Single and paired changes in a minibinder against a Streptomyces DUF6884 protein

The target was a DUF6884 domain-containing protein from Streptomyces, possibly a single domain of it: MSLFDVPAPTRTPRGPVVVIPCSGRKLDRPAEAGKIYTGPLHTHARRTADALTARGGTVLVLSALHGLLPLKKVIEPYDHTWKDPGSITTEELRDQASQMGLIGADVVLLTPGAYTRRALAVWSHAHTPLAHLGIGAQRGRLTALRTRPEEYSPAA

The starting design was an 88-residue minibinder: QDDDDDEALTEEELAWLHRLYRNNVLYAPLRPEYGPHRIVLSEDDLRRVRRLYRRMKRNGFSRRKRYLVRWYERLVRIQKERLRRRRQ

A model of the two together, with the target as the first chain:
């Protein structure tokens, strides 16, 4: 029996994983994670994430309450910050990434500091292009990344 | 004492409710191939959820925590759907 006779498993995409922050501002009704957040940093990060994944990959929202959210997951609006009880732990985040098959993924973090610190506990080698930037500079950096997305696409 | 009555739930109780919601509403059907049957609420979990909900309702809700009502309703709906399917 040759190698060509063995059925190949269904391929799971392995392109870059781009993580964006949630926002405090949300729609007032249940919606997909990719639509429910309306804050400006989220919106700018989403545009850049779409550019970075144009040739394949995955965009995830990182929520202090819910952890890693695929864009199509429907969620309820909520009010929660990292200071609130019940915030996701780094151990729980690692479990989520493991369940998604993403532990070894090539990751880009388009997130502010508190989100980045927690995501780095899961993906210690993630690209952190917004590190050490204030809010205004983060938006400028997101724009620059969007215009040159191949510069920050992680290698497979 | 302030007027934010979500303090009627302890930090442990709130964290437990958040974990229950995550595990049973958000992550149970990550992919269509997993289906709605993978994770179900135990009767003990439902009894605790119901107790916490009645306590929140009795003590009033903080506006910042009103989403907990929606979580309770969603958890109850999932369990009712599970029971209906088992009768079929």
């Amino acid at each position: 029996m040759s190698l060509f006779d063995v059925p190949a498993p269904t391929r799971t995409p392995r392109g870059p994983v781009v993580v964006i922050p949630c926002s405090g501002r949300k729609l007032d009704r249940p919606a997909e994670a990719g639509k429910i957040y309306t804050g400006p940093l989220h919106t700018h990060a989403r545009r850049t994430a779409d550019a970075l994944t144009a040739r394949g990959g995955t965009v995830l929202v990182l929520s202090a309450l819910h952890g890693l959210l695929p864009l199509k997951k429907v969620i309820e609006p909520y009010d929660h910050t990292w200071k609130d009880p019940g915030s996701i732990t780094t151990e729980e985040l690692r479990d989520q990434a493991s369940q998604m098959g993403l532990i070894g993924a090539d990751v880009v973090l388009l997130t502010p500091g508190a989100y980045t610190r927690r995501a780095l506990a899961v993906w210690s080698h993630a690209h952190t292009p917004l590190a050490h930037l204030g809010i205004g500079a983060q938006r400028g950096r997101l724009t620059a990344l969007r215009t040159r997305p191949e510069e920050y696409s992680p290698a497979a | 004492q302030d007027d934010d009555d979500d303090e009627a739930l302890t930090e442990e109780e709130l964290a437990w409710l958040h974990r229950l919601y995550r595990n049973n509403v958000l992550y149970a059907p990550l992919r269509p191939e997993y289906g709605p049957h993978r994770i179900v609420l135990s009767e003990d979990d439902l009894r605790r959820v119901r107790r916490l909900y009645r306590r929140m309702k009795r003590n009033g809700f903080s506006r910042r925590k009103r989403y907990l009502v929606r979580w309770y309703e969603r958890l109850v709906r999932i369990q009712k759907e599970r029971l209906r399917r088992r009768r079929q």

The site lay mostly on the target's loops between Leu65 and Ile88, with helical residues such as Glu92 and Gln96 nearby. It offered a mix of nonpolar, acidic and basic side chains. All structures were computer models, and every effect on binding was predicted from them, not measured. Each mutant was compared with the parent sequence, meaning the best design up to that point.

The first mutant combined Leu14Val, in the binder's first helix, with Leu30Val, in the loop after it. The starting design had no reliable placement on the target, so neither leucine had known partners. Predicted engagement of the target persisted essentially unchanged. Shortening the two side chains left the placement uncertain, and the parent sequence was retained.

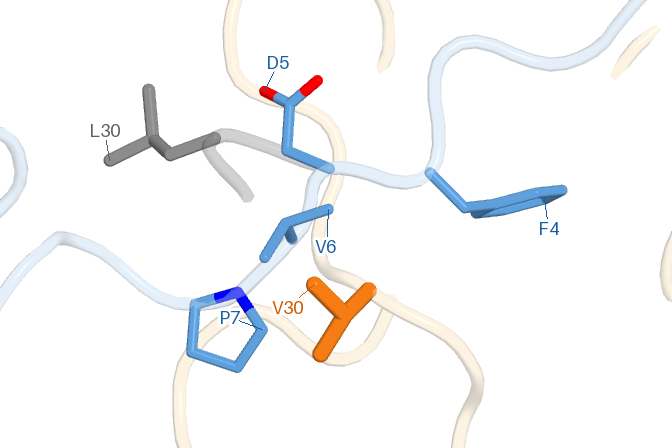
Leu30Val near target Phe4, Asp5, Val6 and Pro7, with the old binder overlaid on the new pose; old side chains are gray, new ones orange and target residues blue. The close-ups each come from a single predicted structure, whose polar contacts are dashed; the description keeps to bonds found in a majority of the models.

Leu14Lys and Tyr21Thr next replaced two bulky residues of the first helix, neither with established contacts. This mutant showed reduced predicted binding. It too lacked a dependable pose. Losing nonpolar surface may have mattered, but the two changes could not be judged separately.

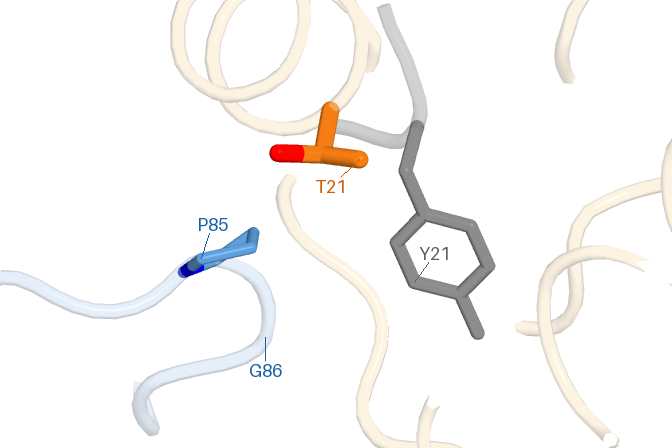
Tyr21Thr near target Pro85 and Gly86, with the old binder overlaid on the new pose.

Val25Ala trimmed a residue farther along that helix, whose partners were likewise unknown. The predicted outcome for binding was no appreciable change. The alanine made no consistent contact with the target, and the valine stayed.

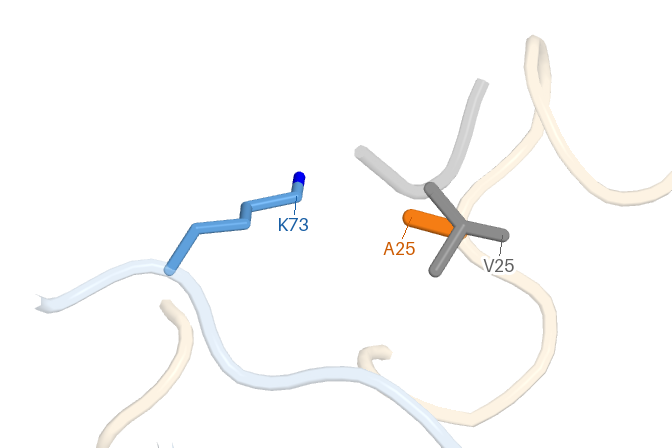
Val25Ala with target Lys73.

Tyr21Asp exchanged the aromatic ring at binder position 21, still without defined contacts, for a short acid. Predicted affinity decreased relative to the parent sequence. No trustworthy pose emerged. Both mutants lacking Tyr21 had now fared worse, suggesting that a small polar group was a poor substitute for the ring.

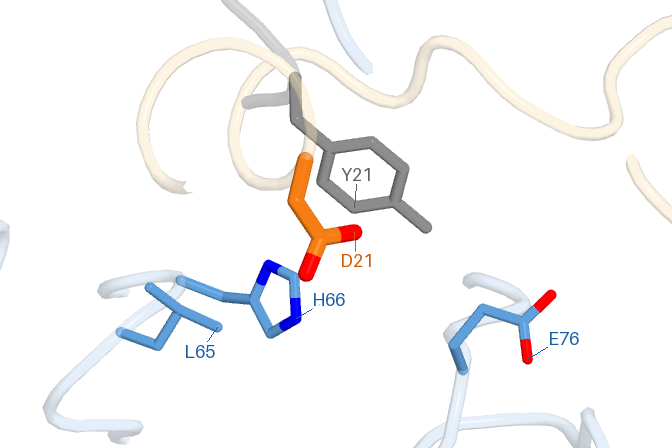
Tyr21Asp with target Leu65, His66 and Glu76.

Tyr27Asn put a small amide at the end of the first helix, where the tyrosine had no assignable partner. Modelled engagement of the target intensified greatly, and this mutant became the parent sequence. The binder now had a defined pose, with its first helix along target His66, His80 and Pro85 and its third helix against target Glu76, Tyr78 and Asp79. Asn27 itself only grazed target Lys73, too little to explain the gain. The bulky tyrosine may have prevented the binder from settling into this arrangement.

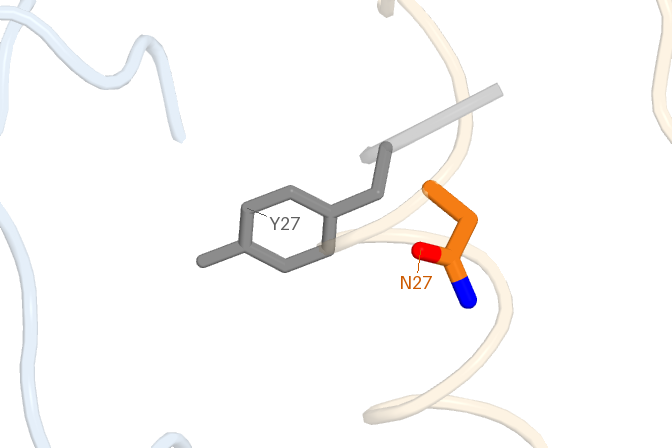
Tyr27Asn, with the old binder overlaid on the new pose and no target residue near enough to draw.

Leu14Tyr enlarged a binder side chain that rested on target Pro85. The mutant showed weaker predicted binding and was set aside. Tyr14 found no lasting partner, while binder His18 lost its packing on target His80 and binder Val25 left target His66. Aromatic rings often stack well on proline, but here the leucine apparently fitted better, and replacing it loosened contacts several turns away.

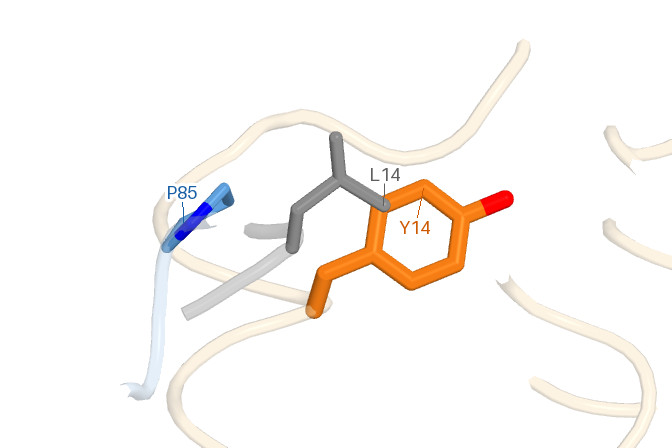
Leu14Tyr with target Pro85.

Leu26Asp, in the first helix, was paired with Arg70Asn, in the third. Binder Leu26 had a backbone hydrogen bond to target Lys73, and binder Arg70 a salt bridge to target Glu76. The computed outcome for binding was about the same, so neither change was kept. In a shifted pose, Asp26 packed and hydrogen-bonded with target His66, and Asn70 did both with target Glu76. The binder gained contacts with target Gly86, Gln96 and Met100 but lost some with His80 and Pro85. One set of interactions seemed to have been traded for another of similar value.

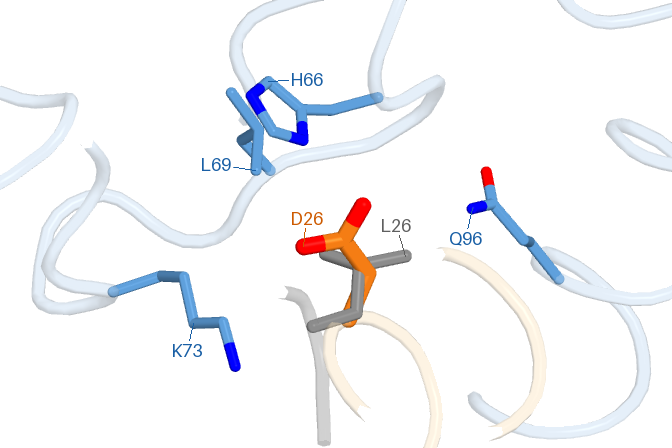
Leu26Asp with target His66, Leu69, Lys73 and Gln96.

Tyr67Lys altered a residue of the binder's third helix that lay against target Tyr78. Predicted affinity fell far below that of the parent sequence, and the pose became unreliable. Although target Asp79 offered a negative charge nearby, a flexible lysine probably could not replace the broad packing face of the ring.

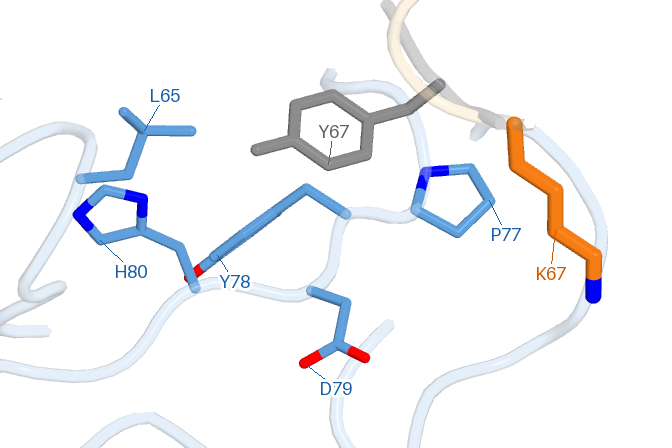
Tyr67Lys with target Leu65, Pro77, Tyr78, Asp79 and His80, the mutant overlaid on the earlier design's pose.

Ala15Phe and Arg74Glu were introduced together. Binder Ala15 had touched target Pro85, and binder Arg74, in the third helix, had formed a salt bridge with target Glu76. Predicted engagement waned, and the binder could no longer be placed with confidence. The phenylalanine may have crowded the proline, or the new glutamate may have repelled its acidic neighbor; the pair did not reveal which.

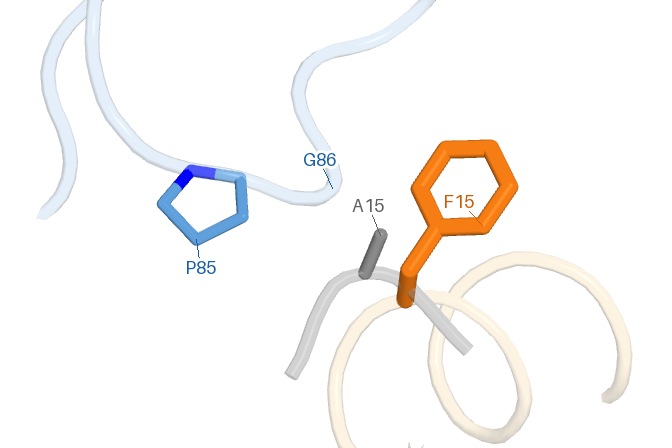
Ala15Phe with target Pro85 and Gly86.

Ala15Tyr with Tyr67Gln changed the binder's contacts with target Pro85 and Tyr78, respectively. This mutant showed sharply reduced binding in the prediction. Again there was no dependable pose. The result was consistent with a need for the ring at position 67, although added bulk at position 15 could also have contributed.

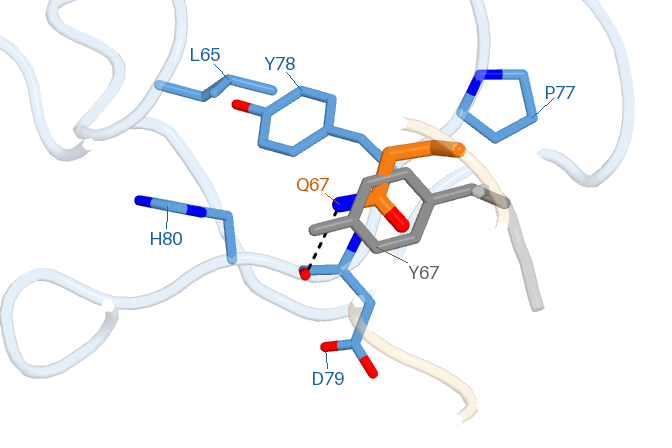
Tyr67Gln with target Leu65, Pro77, Tyr78, Asp79 and His80.

Glu11Asp removed one methylene from a residue early in the first helix that packed on target Pro85. The predicted outcome for binding was a decline. Asp11 still reached the proline, but the pose moved. Binder Leu14 lost that proline, and binder His18 lost both its hydrogen bond to the proline's backbone and its packing on target His80. New contacts with target Leu65, Gln96 and Met100 evidently did not compensate. The longer glutamate may have held the helix at a better spacing, so preserving charge was not enough.

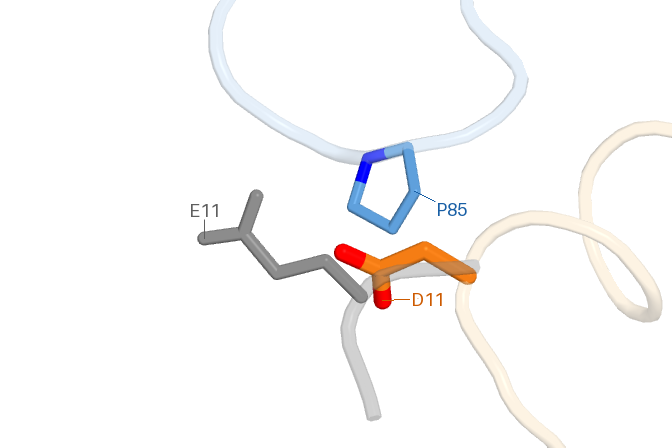
Glu11Asp with target Pro85.

Tyr67Ile offered a branched nonpolar side chain in place of the binder ring that met target Tyr78. Expected affinity dropped steeply relative to the parent sequence, and the defined pose disappeared. Since isoleucine fared as poorly as lysine, hydrophobicity alone seemed insufficient. The position probably required the flat shape and reach of tyrosine.

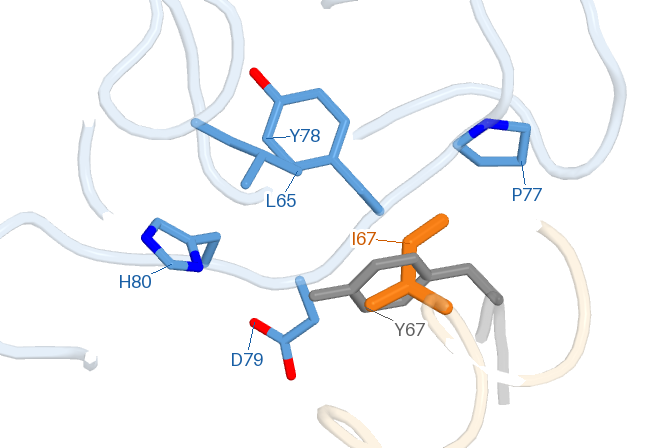
Tyr67Ile with target Leu65, Pro77, Tyr78, Asp79 and His80.

Asn27Asp placed a negative charge where the binder's asparagine had lightly brushed target Lys73. Modelled engagement of the target weakened. Asp27 did form a salt bridge with the lysine, but binder Val25 lost its packing on target His66. An exposed ion pair often gains little over interaction with water, and this one may have drawn the helix away from a more useful contact. Asn27 was retained.

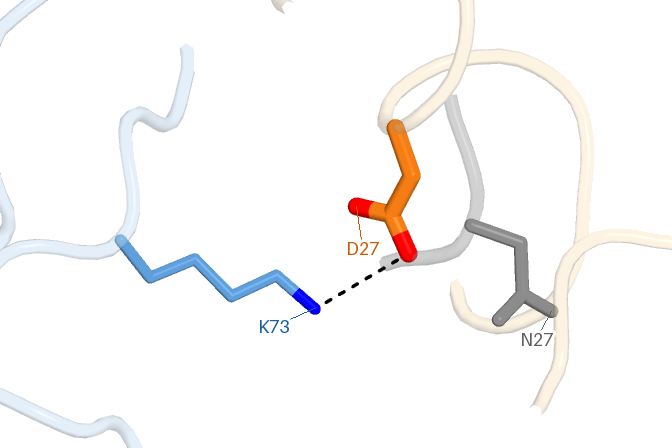
Asn27Asp with target Lys73.

Arg74Met removed the positive charge from a binder residue paired with target Glu76. The mutant showed reduced predicted binding. Met74 had no persistent partner and the pose shifted, separating binder His18 from target His80 and Pro85, and binder Tyr21 from target Leu65. This single change suggested that the salt bridge helped position the whole binder, in keeping with the earlier decline when Arg74Glu was present.

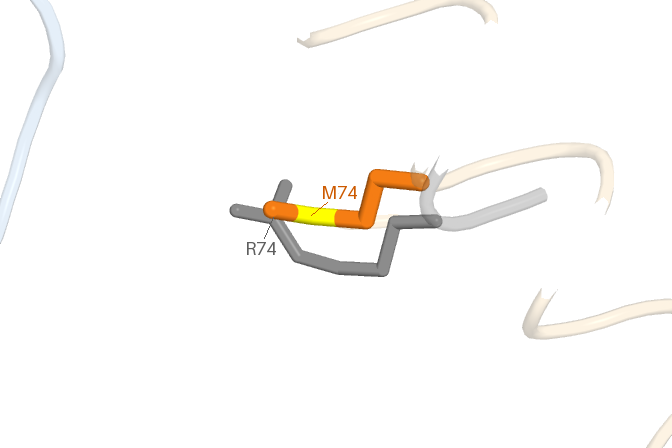
Arg74Met, with the old binder overlaid on the new pose and no target residue near enough to draw.

Tyr72Met changed a third-helix residue that made no regular contact with the target. The predicted outcome for binding was an improvement, and this mutant became the parent sequence. Met72 made no regular contact either, so the interface did not explain the gain. An effect on the binder's own helix packing was one possibility.

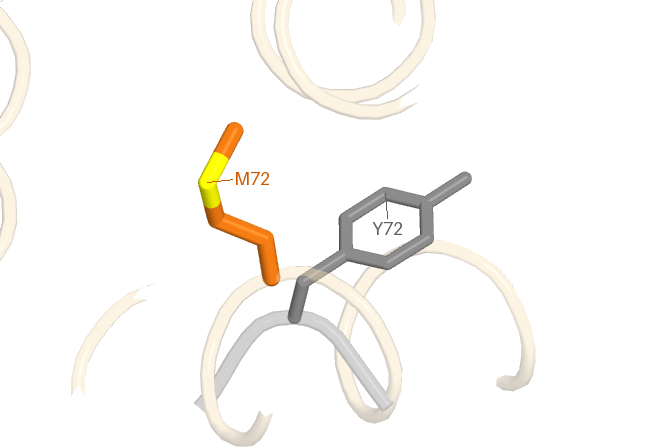
Tyr72Met, with no target residue near enough to draw.

Arg64Ser shortened a third-helix residue with several roles. The arginine had formed salt bridges with target Asp79 and Asp84, packed on Asp79 and hydrogen-bonded to its backbone. Predicted affinity decreased greatly relative to the parent sequence. Ser64 kept only the packing on target Asp79. Serine presumably lacked both the length and the positive charge needed to join the two acids.

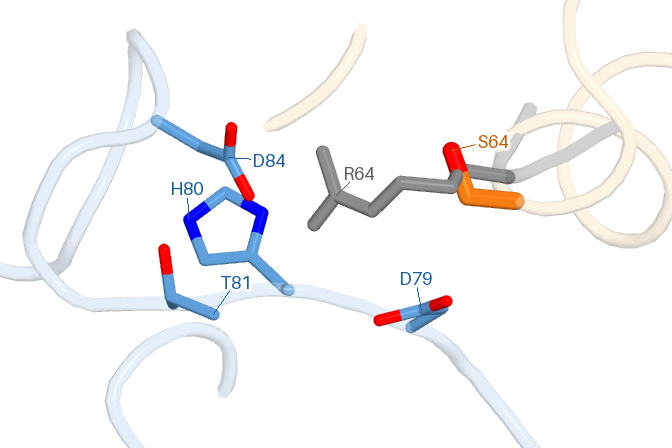
Arg64Ser with target Asp79, His80, Thr81 and Asp84.

Ala28Ser and Leu30Ser made the loop after the binder's first helix more polar. Ala28 had only skimmed target Lys73, and Leu30 had only skimmed target Lys73 and Val74. Predicted engagement of the target intensified, and both changes were carried forward. Ser28 hydrogen-bonded to target Lys73 through its backbone, while Ser30 packed on target Val74. The serines may have let the loop lie closer to the target, though neither could be credited alone.

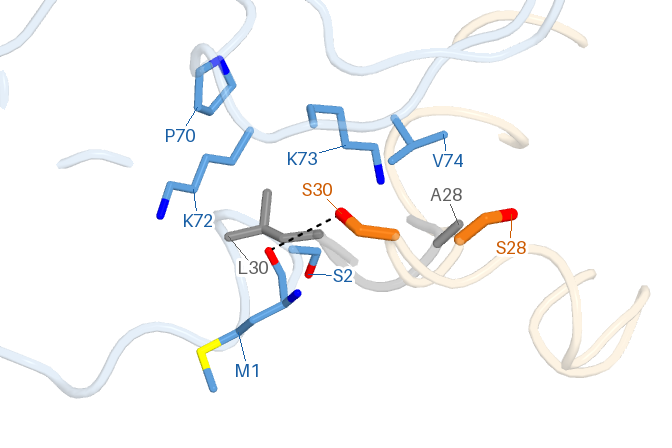
Leu30Ser and Ala28Ser with target Met1, Ser2, Pro70, Lys72, Lys73 and Val74.

That mutant was the best design overall. It carried Tyr27Asn, Ala28Ser, Leu30Ser and Tyr72Met, had a confidently modelled interface, and was predicted to bind far better than the starting design. Its sequence was: QDDDDDEALTEEELAWLHRLYRNNVLNSPSRPEYGPHRIVLSEDDLRRVRRLYRRMKRNGFSRRKRYLVRWMERLVRIQKERLRRRRQ

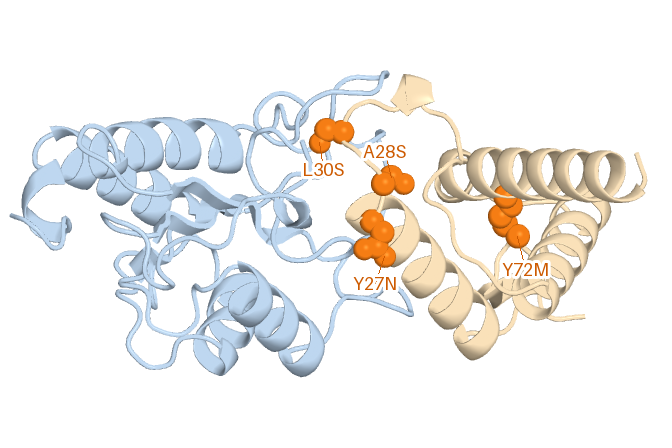
The final complex, with the target pale blue, the binder pale orange and the side chains that differ from the start shown as orange spheres.

On the binder's third helix, the predictions favored long, positive side chains facing the target's acids, with Arg64 bridging Asp79 and Asp84 and Arg74 meeting Glu76. They also strongly favored the ring of binder Tyr67 against target Tyr78 and Asp79. Methionine was preferred to tyrosine at binder position 72, for reasons that remained unclear.

On the first helix, they favored keeping binder Glu11, Leu14 and Ala15 around target Pro85. Binder His18 met target Leu65, His80, Pro85 and Gly86, while binder Tyr21 and Val25 packed on target His66. Binder Arg22, which was never varied, hydrogen-bonded to the backbone of target Leu65 and Gly86 and paired with Glu92. Near target Lys73 and Val74, small neutral polar residues at binder positions 27, 28 and 30 did best, with backbone groups supplying the hydrogen bonds.

The predictions argued against stripping the charge from binder position 64 or 74, giving up the ring at 67, shortening Glu11, or placing tyrosine or aspartate at 27. Every mutant with an added aromatic ring beside target Pro85 also fared worse. A new contact was of little predicted value when it came at the cost of the binder's hold on target His66, His80 or Pro85.